A nanobody on UPF0102 protein AMJ68_01540, studied swap by swap

The target, UPF0102 protein AMJ68_01540 from Pseudomonadota: MPAKHLQSGREAEDHARRYLARRGLKLVTRNYRSPYGEIDLIMRERDMLVFVEVRFRQNTEFGLAAETVGPRKQARLRATAEHYLMNTKGASDKPCRFDVVALAGDPTNGSINWYPDAF
The starting binder, a nanobody of 118 residues: QVQLVESGGGLVQPGGSLRLSCVDSRSISSVFLSNWYRQAPGKERELVAALSSRGLTRYADSVKGRFTISRDNAKNTVYLQMRDLKPEDTAVYYCNLRLLKGFQPSPWGQGTQVTVSS

Structure prediction before any mutation:
Amino acid sequence: MPAKHLQSGREAEDHARRYLARRGLKLVTRNYRSPYGEIDLIMRERDMLVFVEVRFRQNTEFGLAAETVGPRKQARLRATAEHYLMNTKGASDKPCRFDVVALAGDPTNGSINWYPDAF
Amino acid sequence: QVQLVESGGGLVQPGGSLRLSCVDSRSISSVFLSNWYRQAPGKERELVAALSSRGLTRYADSVKGRFTISRDNAKNTVYLQMRDLKPEDTAVYYCNLRLLKGFQPSPWGQGTQVTVSS
């Protein structure tokens, strides 16, 4: 069986995707990888590309600190977005932003907070 | 707001060389992604070359081995060195930058005309 945190991570990502879809975003791709890291979800809001970091924790004791994306992770996310923009036809001149979706407790039924333009 | 000035175009014979420049006179922020596009009459604008902040490059197949993109951060200038120019390279060339601050693409400038004919 896969490790428990890997299964919870996939469930959290799918929940975040559906949450954002109900709010008008359309999925472009999932789990985009580059030599520098990975972006969990790439979504689109009209002409704007939205790079989404999904964060999940079962224990709410870490809520506030866990919702912040630190400088090193931000740099990796930006480098991976840069890679996407270079390697995807028509993408390099599109407006874009970074969002964070934080889930806590149950990956499918717990709390969810969406932070548009988080960094 | 980014204001870009493209220069260095002109009329050249096949096999000739030109170096295009793109200057952002108002920005002091690090450039995140630098791009050169071109648009020939009656055609859509196409990506010619891209340069990442980490030094990765990407080129259209039609220009690989002939064009080189580079950046001089001290001068806030992006270059496109074009060698072995061909008539099909005739187009208006545009640069487009994405700055780390704001993380948005620049508006399009006026471009610089490159004409390759005998």

Everything said here about structure and binding is a model's reasonable guess, computed and never measured. Residues are counted straight along each chain as shown, not by an antibody numbering scheme.

Where does the nanobody sit? The site centers on a target helix running from Arg78 to Asn87, with Glu82 and Met86 facing the binder. Beside it lie a strand, Cys96 to Phe98, and a loop, Ser92 to Pro95, while Tyr36 sits at another edge. So the surface is mixed: greasy patches, charges of both signs, and exposed backbone. In the starting design, the binder's CDR2 works along the helix, its CDR3 covers the strand and loop, and CDR1 adds Phe32 and Leu33. In each round, swaps are made on the current lead, the best design so far. Try to guess each answer before reading on.

Take serine 53 to phenylalanine in CDR2 and phenylalanine 103 to leucine in CDR3. Ser53 hydrogen-bonds to the target's Glu82 through both its backbone and its side chain, and Phe103 rests against the target's Arg78, Ala81, Cys96 and Phe98. Would this pair strengthen how the binder grips the target? No, the predicted grip weakens, and the starting design remains the lead. The model gives no reliable placement for the variant, so new contacts can't be read. Phenylalanine cannot replace the serine side chain's hydrogen bond, which may be part of the cost, but the swaps came together.

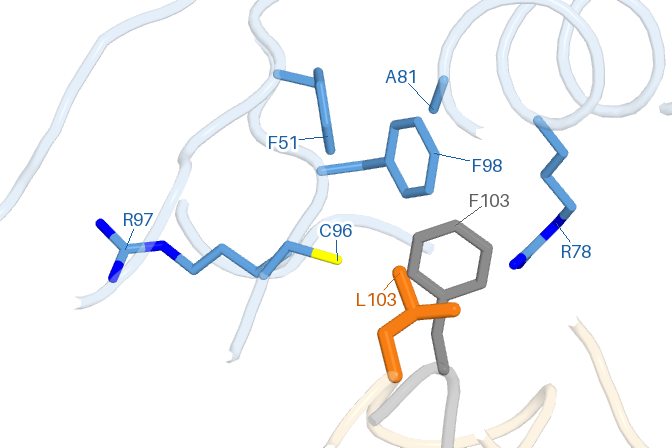
Phenylalanine 103 to leucine, with the old side chain in gray, the new one in orange and target residues, including Arg78, Ala81 and Phe98, in blue. Dashes in these pictures mark polar contacts in a single prediction; a bond that most other predictions lack is treated as absent in the text.

Now three swaps: serine 52 to glutamate and arginine 54 to leucine in CDR2, and proline 105 to glutamate in CDR3. Ser52 touches the target's Glu82 and Met86, Arg54 lies on Tyr36 and Ala79, and Pro105 sits against Asp93, Lys94 and Pro95. Could you check whether this gives the target a stronger partner than the current lead? No, a much weaker one is predicted, and the lead stays. Again there is no trustworthy pose. One plausible problem is that Glu52 brings a negative charge close to the target's own Glu82, though the three swaps can't be separated.

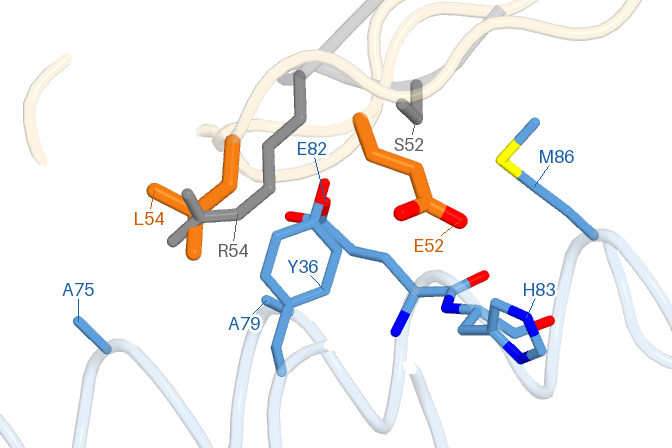
Serine 52 to glutamate and arginine 54 to leucine, near the target's Tyr36, Ala79, Glu82 and Met86.

Next, a single swap in CDR2: leucine 56 to aspartate. Leu56 rests on the target's Met86. After it, how well does this binder bind? Probably better than before, so Asp56 is carried forward. The aspartate now hydrogen-bonds to the target's Tyr36, and the hydrogen bond to the target's Ser92 passes from the binder's Tyr37 to its Asn35. The likely reason is that a polar side chain can pair with Tyr36 in a way leucine cannot.

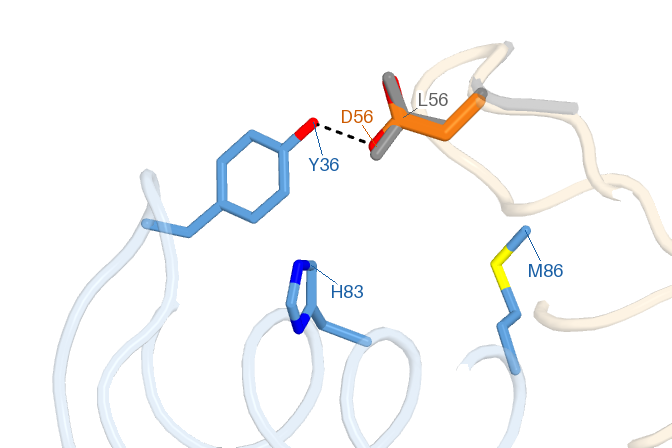
Leucine 56 to aspartate, near the target's Tyr36, His83 and Met86.

What about lysine 101 to glycine, in CDR3? Lys101 has no steady contact with the target. What should we expect relative to the current lead? Binding is likely impaired, and the lysine stays. Gly101 makes no steady contact either, but the surroundings shift: Tyr37 takes back the hydrogen bond to Ser92 from Asn35, and the binder's Tyr37 and Trp108 both leave the target's Asp93. Those lost contacts may matter, though they are a thin explanation.

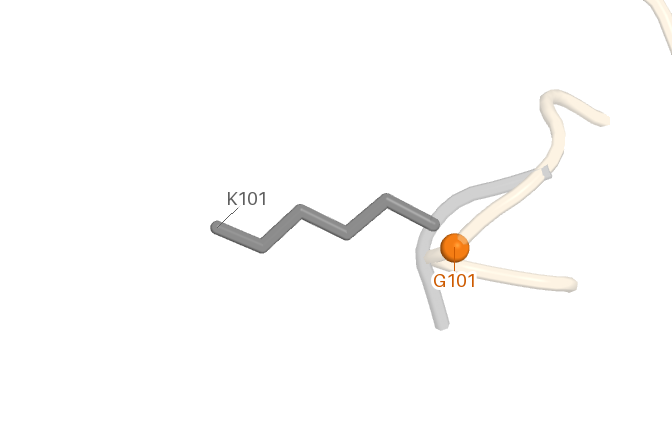
Lysine 101 to glycine, with no target residue close enough to be drawn.

Back to CDR2, with serine 52 to threonine and arginine 54 to leucine. Ser52 touches the target's Glu82 and Met86; Arg54 covers Tyr36 and Ala79. Is this variant's predicted grip weaker than the current lead's, or stronger? Stronger, most likely, and both swaps are kept. Thr52 holds the same two neighbors, while Leu54 stays on Tyr36 but lets go of Ala79. An uncharged side chain may simply suit this greasy edge better than arginine, but the pair shares the credit.

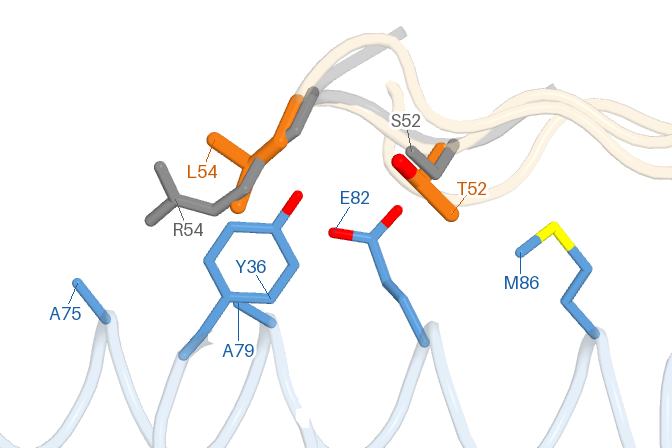
Serine 52 to threonine and arginine 54 to leucine, near the target's Tyr36, Ala79, Glu82 and Met86.

Suppose position 52 grows further, threonine to tyrosine, while arginine 58 goes to phenylalanine. Thr52 touches the target's Glu82 and Met86; Arg58 rests on Met86 and hydrogen-bonds to Asn87. What's the binding outcome? A large reduction, by prediction, so neither swap is kept. The model finds no dependable pose. Phenylalanine's side chain has no way to keep the hydrogen bond to Asn87, a likely part of the loss, but the extra bulk at 52 arrives with it.

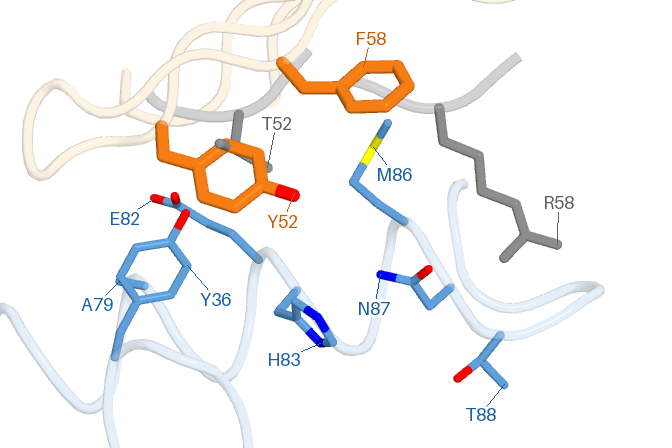
Threonine 52 to tyrosine and arginine 58 to phenylalanine, near the target's Glu82, Met86 and Asn87.

Turn to CDR3: arginine 98 to valine and phenylalanine 103 to arginine. Arg98 lies on the target's Leu85 and hydrogen-bonds to the backbone of Ser92 and Lys94. Phe103 covers Arg78, Ala81, Glu82, Leu85, Cys96 and Phe98. Would this strengthen the grip? No, the model expects a weaker one, and the lead stands. Val98 touches only Ser92, and Arg103 just grazes Pro95. The binder's Phe32 moves onto Ala81, Leu85 and Cys96, but hydrogen bonds from Leu33, Asn35 and Gln104 disappear. Losing so much aromatic cover at 103 probably hurts, though the swap at 98 is tangled up in it.

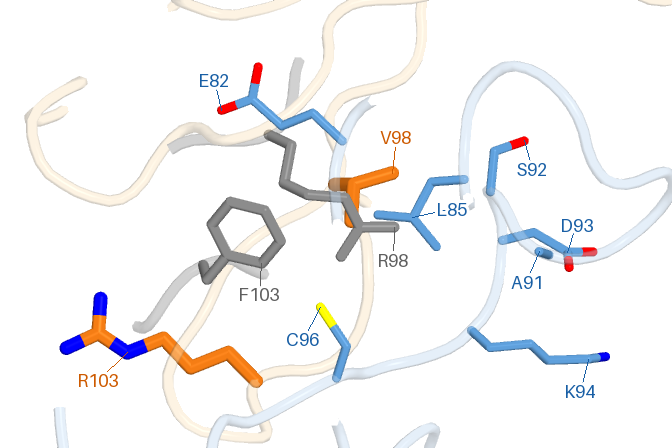
Arginine 98 to valine and phenylalanine 103 to arginine, near the target's Leu85, Ser92, Lys94 and Cys96.

Here are three small changes at once: asparagine 35 to threonine in CDR1, then threonine 52 to valine and aspartate 56 to serine in CDR2. Asn35 hydrogen-bonds to the target's Ser92, Thr52 touches Glu82 and Met86, and Asp56 hydrogen-bonds to Tyr36. Is this a stronger partner for the target than the current lead? No, a far weaker one is predicted, and all three are dropped. With no reliable pose, the contacts can't tell us which swap does the damage.

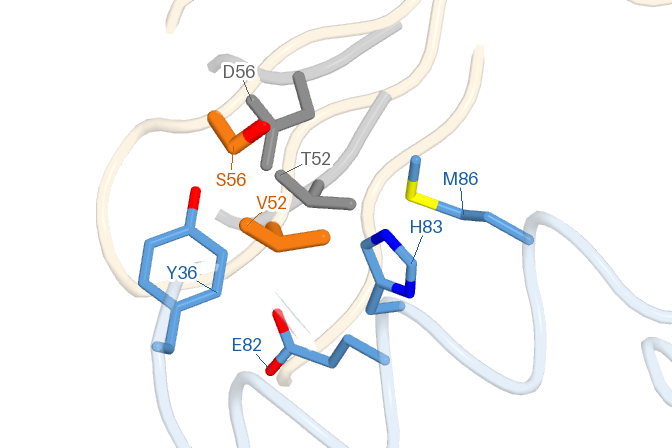
Threonine 52 to valine and aspartate 56 to serine, near the target's Tyr36, Glu82 and Met86.

Now asparagine 35 to aspartate, with leucine 54 to phenylalanine. Asn35 hydrogen-bonds to the target's Ser92, and Leu54 rests on Tyr36. How well does this binder bind? Probably far less well than before, so the lead is unchanged. Phe54 actually gains neighbors, reaching Ala75 and Ala79 as well as Tyr36, while Asp35 holds nothing steadily. The lost hydrogen bond to Ser92 may outweigh the added packing, but the two swaps are not tested apart.

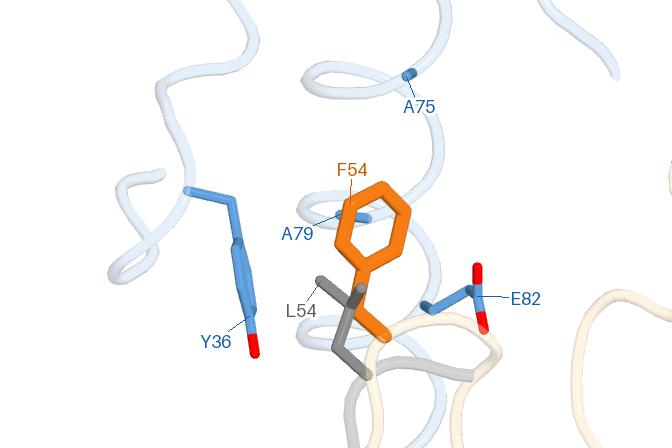
Leucine 54 to phenylalanine, near the target's Tyr36, Ala75, Ala79 and Glu82.

Lysine 101 to glycine returns, this time with phenylalanine 32 to alanine in CDR1. Phe32 rests on the target's Arg78 and Glu82; Lys101 still touches nothing steadily. What is the expected outcome relative to the current lead? Likely improved, and both swaps are carried forward. Yet Ala32 keeps only Glu82, Gly101 makes no steady contact, and Leu33 loses its backbone hydrogen bond to Glu82. Contacts shrink while predicted binding improves, so they don't explain this result.

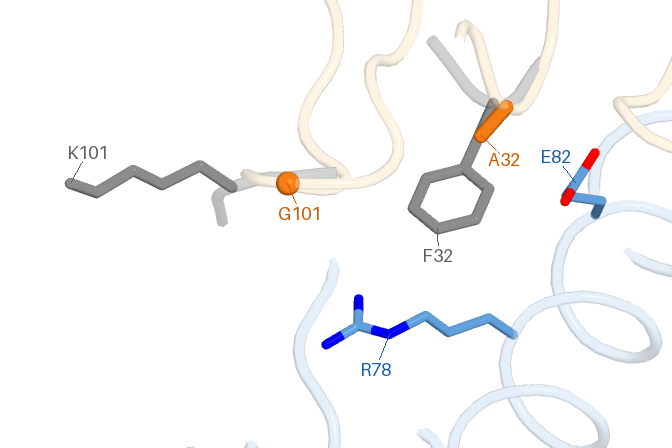
Phenylalanine 32 to alanine and lysine 101 to glycine, near the target's Arg78 and Glu82.

Consider two tyrosines in CDR3: leucine 100 to tyrosine and proline 105 to tyrosine. Leu100 only brushes the target's Arg78 and Glu82, and Pro105 sits on Asp93 and Lys94. Weaker than the current lead, or stronger? Much weaker, most likely, and neither is kept. Tyr100 does well by its contacts, covering Arg78 and Phe98 and hydrogen-bonding to Glu82. But Tyr105 touches only Pro95, and Phe103 leaves Arg78, Ala81 and Glu82. Those losses may outweigh the gains, which include new contacts from Leu33, Tyr37 and Arg98.

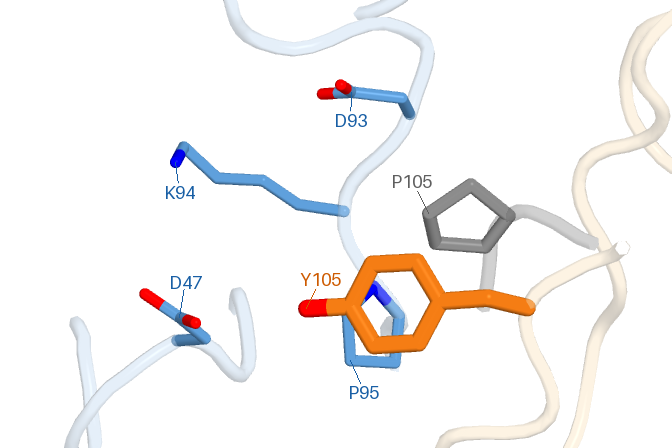
Proline 105 to tyrosine, with the old binder laid onto the new pose, near the target's Asp47, Asp93, Lys94 and Pro95.

The next round has serine 30 to aspartate in CDR1, with arginine 98 to valine and leucine 100 to tryptophan in CDR3. Ser30 has no steady contact. Arg98 lies on the target's Leu85 and hydrogen-bonds to the backbone of Ser92 and Lys94, and Leu100 only brushes Arg78 and Glu82. What's the binding outcome? An improvement, by prediction, and all three are carried forward. Asp30 forms a salt bridge with Arg78, and Val98 touches Asp93. Trp100 spreads over Phe51, Arg78, Ala81, Cys96, Arg97 and Phe98 and hydrogen-bonds to Glu82, while Phe103 gives up Arg78 and Ala81. The broad aromatic ring and the paired charges probably help, but no variant separates them.

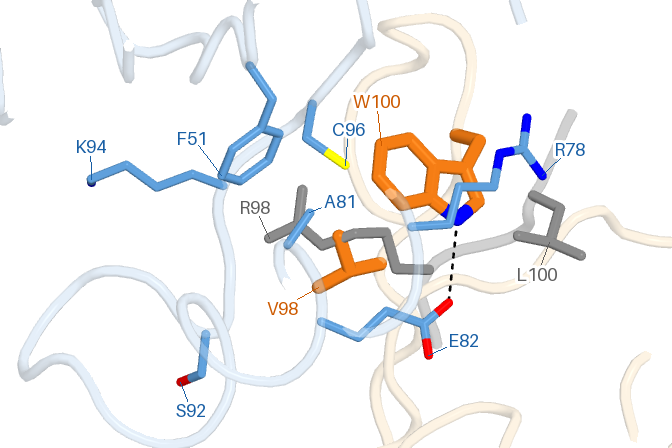
Leucine 100 to tryptophan and arginine 98 to valine, with the old binder laid onto the new pose, near the target's Phe51, Arg78, Glu82 and Cys96.

What does serine 106 to asparagine do, near the end of CDR3? Ser106 has no steady contact. Does the swap strengthen the grip? No, predicted binding stays roughly where it was, so the serine is retained. Asn106 hydrogen-bonds to the backbone of the target's Asp93 and Lys94, and Tyr37, Phe103 and Trp108 pick up contacts too. Against that, Trp100 loses its hydrogen bond to Glu82 and Asp56 its packing against Tyr36. Gains and losses may roughly cancel.

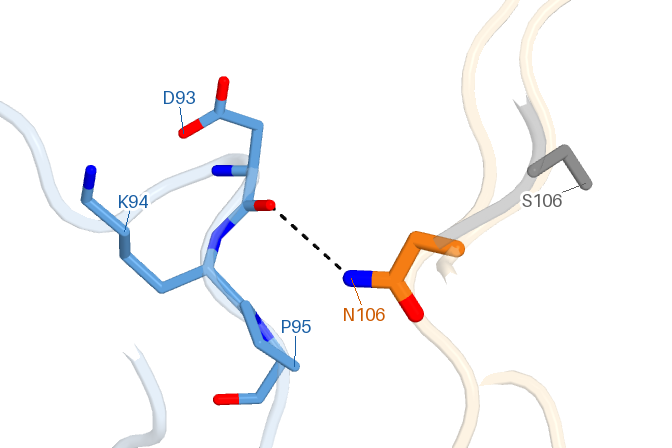
Serine 106 to asparagine, with the old binder laid onto the new pose, near the target's Asp93, Lys94 and Pro95.

Add phenylalanine 103 to arginine to that same serine 106 to asparagine. In the current lead, Phe103 only grazes the target's Pro95, and Ser106 touches nothing steadily. Does the target get a stronger partner? No, an equivalent one is expected, and the lead stays. Arg103 makes no steady contact. Asn106 hydrogen-bonds to the backbone of Ser92 and Lys94 and rests on Pro95, while Trp100 again loses its hydrogen bond to Glu82. With Phe103 already nearly idle, replacing it probably has little to cost.

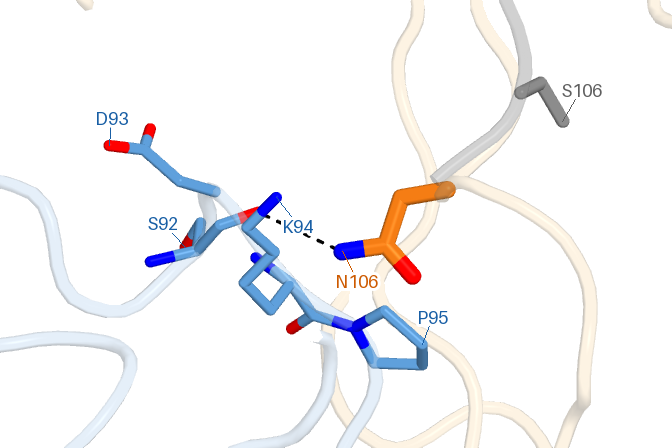
Serine 106 to asparagine, with the old binder laid onto the new pose, near the target's Ser92, Asp93, Lys94 and Pro95.

Now a single swap, valine 98 to lysine. Val98 touches the target's Asp93. After it, how well does the binder bind? Probably far less well than before, so valine stays. Oddly, Lys98 gains contacts: it rests on Leu85 and Ser92 and hydrogen-bonds to the backbone of Ser92 and Lys94. Its neighbors pay, though. Leu33 leaves Met86, Asn35 loses its hydrogen bond to Ser92's backbone, and Trp100 leaves Phe51. Those losses may be the cost, though they hardly account for its size.

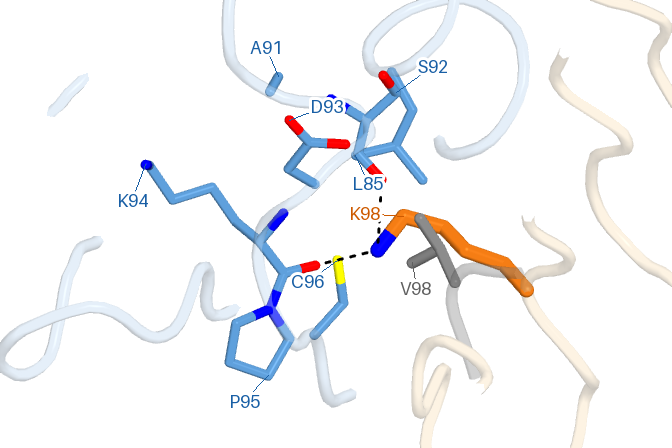
Valine 98 to lysine, near the target's Leu85, Ser92, Asp93 and Lys94.

In CDR2, try leucine 54 to methionine with aspartate 56 to tryptophan. Leu54 covers the target's Tyr36 and Ala79; Asp56 hydrogen-bonds to Tyr36 and also rests on it and on Met86. What is expected relative to the current lead? Binding is likely impaired, and neither swap is kept. Met54 holds only Ala79, and Val98 loses Asp93, yet Trp56 keeps every contact the aspartate had. The contacts give only a partial explanation.

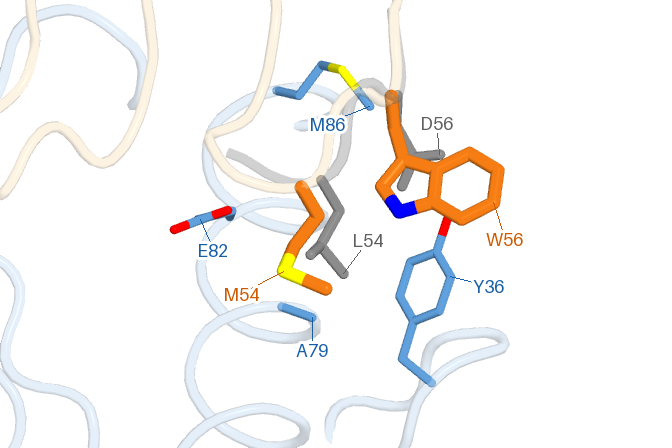
Aspartate 56 to tryptophan and leucine 54 to methionine, near the target's Tyr36, Ala79, Glu82 and Met86.

What of valine 31 to isoleucine in CDR1, with phenylalanine 103 to arginine? Val31 just grazes the target's Glu82, and Phe103 just grazes Pro95. Weaker or stronger than the current lead? Probably neither; the two look roughly equal, and the lead is unchanged. Both new side chains graze the same residues as the old ones, which fits a result that hardly moves.

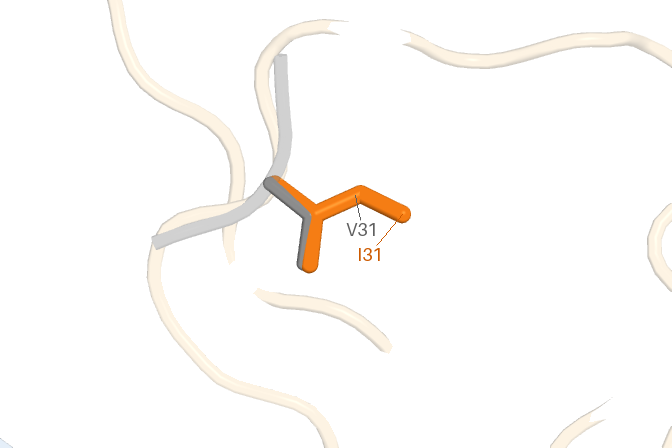
Valine 31 to isoleucine, with no target residue close enough to be drawn.

Three swaps follow: leucine 33 to valine, arginine 58 to tyrosine and phenylalanine 103 to leucine. Leu33 rests on the target's Leu85, Met86 and Ser92. Arg58 covers Met86 and Asn87 and hydrogen-bonds to Asn87's side chain and backbone. Phe103 only grazes Pro95. What's the binding outcome? A large reduction, by prediction, and all three are dropped. No pose can be trusted. Suspicion falls on 33 and 58, the two positions with real contacts to lose, but nothing isolates either.

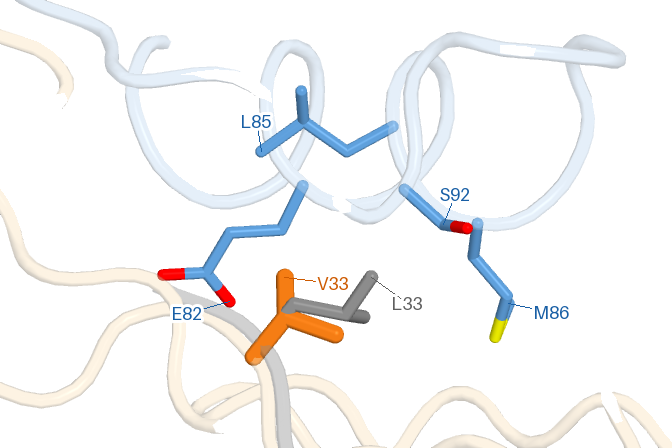
Leucine 33 to valine, with the variant laid onto the earlier design's pose, near the target's Glu82, Leu85, Met86 and Ser92.

Finally, serine 29 to threonine in CDR1, with serine 106 to asparagine once more. Neither serine has a steady contact with the target. Does the pair strengthen the grip? No, predicted binding stays about level, and neither swap is adopted. Thr29 still touches nothing steadily. Asn106 hydrogen-bonds to the backbone of Asp93, and Trp100 loses its hydrogen bond to Glu82, so one gain may again offset one loss.

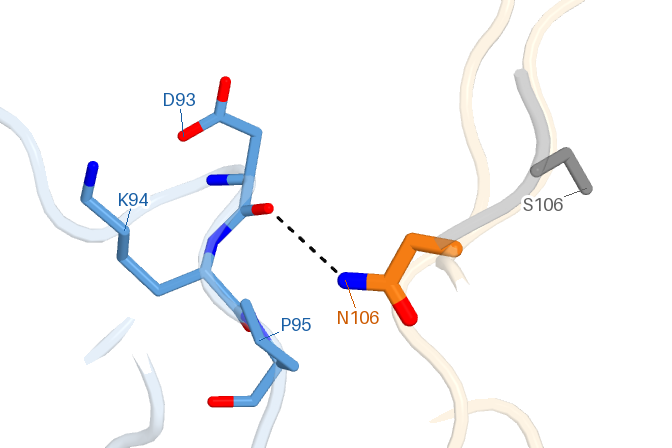
Serine 106 to asparagine, with the old binder laid onto the new pose, near the target's Asp93, Lys94 and Pro95.

So the lead from the round with Asp30, Val98 and Trp100 is the overall best, predicted to bind far better than the starting design. It also carries Ala32, Thr52, Leu54, Asp56 and Gly101.

The final design: QVQLVESGGGLVQPGGSLRLSCVDSRSISDVALSNWYRQAPGKERELVAALTSLGDTRYADSVKGRFTISRDNAKNTVYLQMRDLKPEDTAVYYCNLVLWGGFQPSPWGQGTQVTVSS

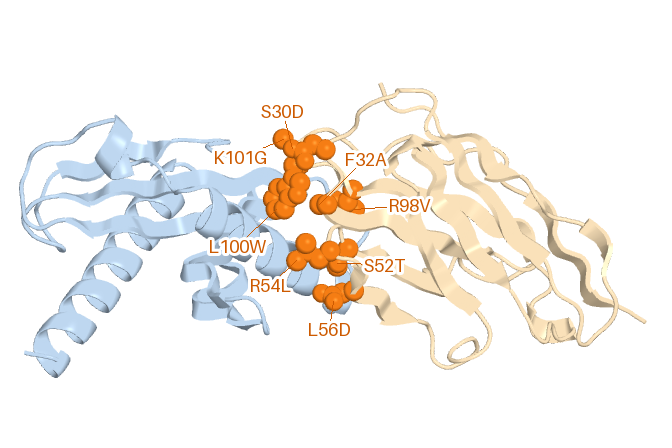
The whole final complex, with the target in pale blue, the binder in pale orange and the side chains that differ from the start as orange spheres.

What, then, does this target want from a binder? The predictions favor a broad aromatic at 100, where tryptophan covers the strand and the start of the helix, and an acid at 30 to pair with the target's Arg78. Both arrived together with Val98, so their separate shares are unknown. At 98 itself, lysine is a clear thing to avoid in the final design, since that swap was tested alone.

Along the helix, the predictions favor a small side chain at 52: threonine works, while glutamate, tyrosine and valine all appear in heavily losing groups. Position 54 seems to suit leucine, though that rests on combined swaps. Position 56 wants aspartate, which beats leucine on its own; serine and tryptophan fare badly there, but only in company. It looks wise to keep Ser53 for Glu82, Arg58 for Asn87, Leu33 for Met86 and Asn35 for Ser92, because every group that changed one of them lost ground. Pro105 deserves the same caution, with glutamate and tyrosine both in heavily losing groups.

Elsewhere there is room. Once Trp100 is in place, arginine at 103 costs little, and 29, 31 and 106 tolerate the swaps tried. Glycine at 101 is harder to judge: it loses alone on an early lead, then wins later beside Ala32. In the final design, Gly101 and Gly102 pair backbone to backbone with the target's Cys96. The broader lesson is that a new contact is not enough, because it can cost the neighbors theirs.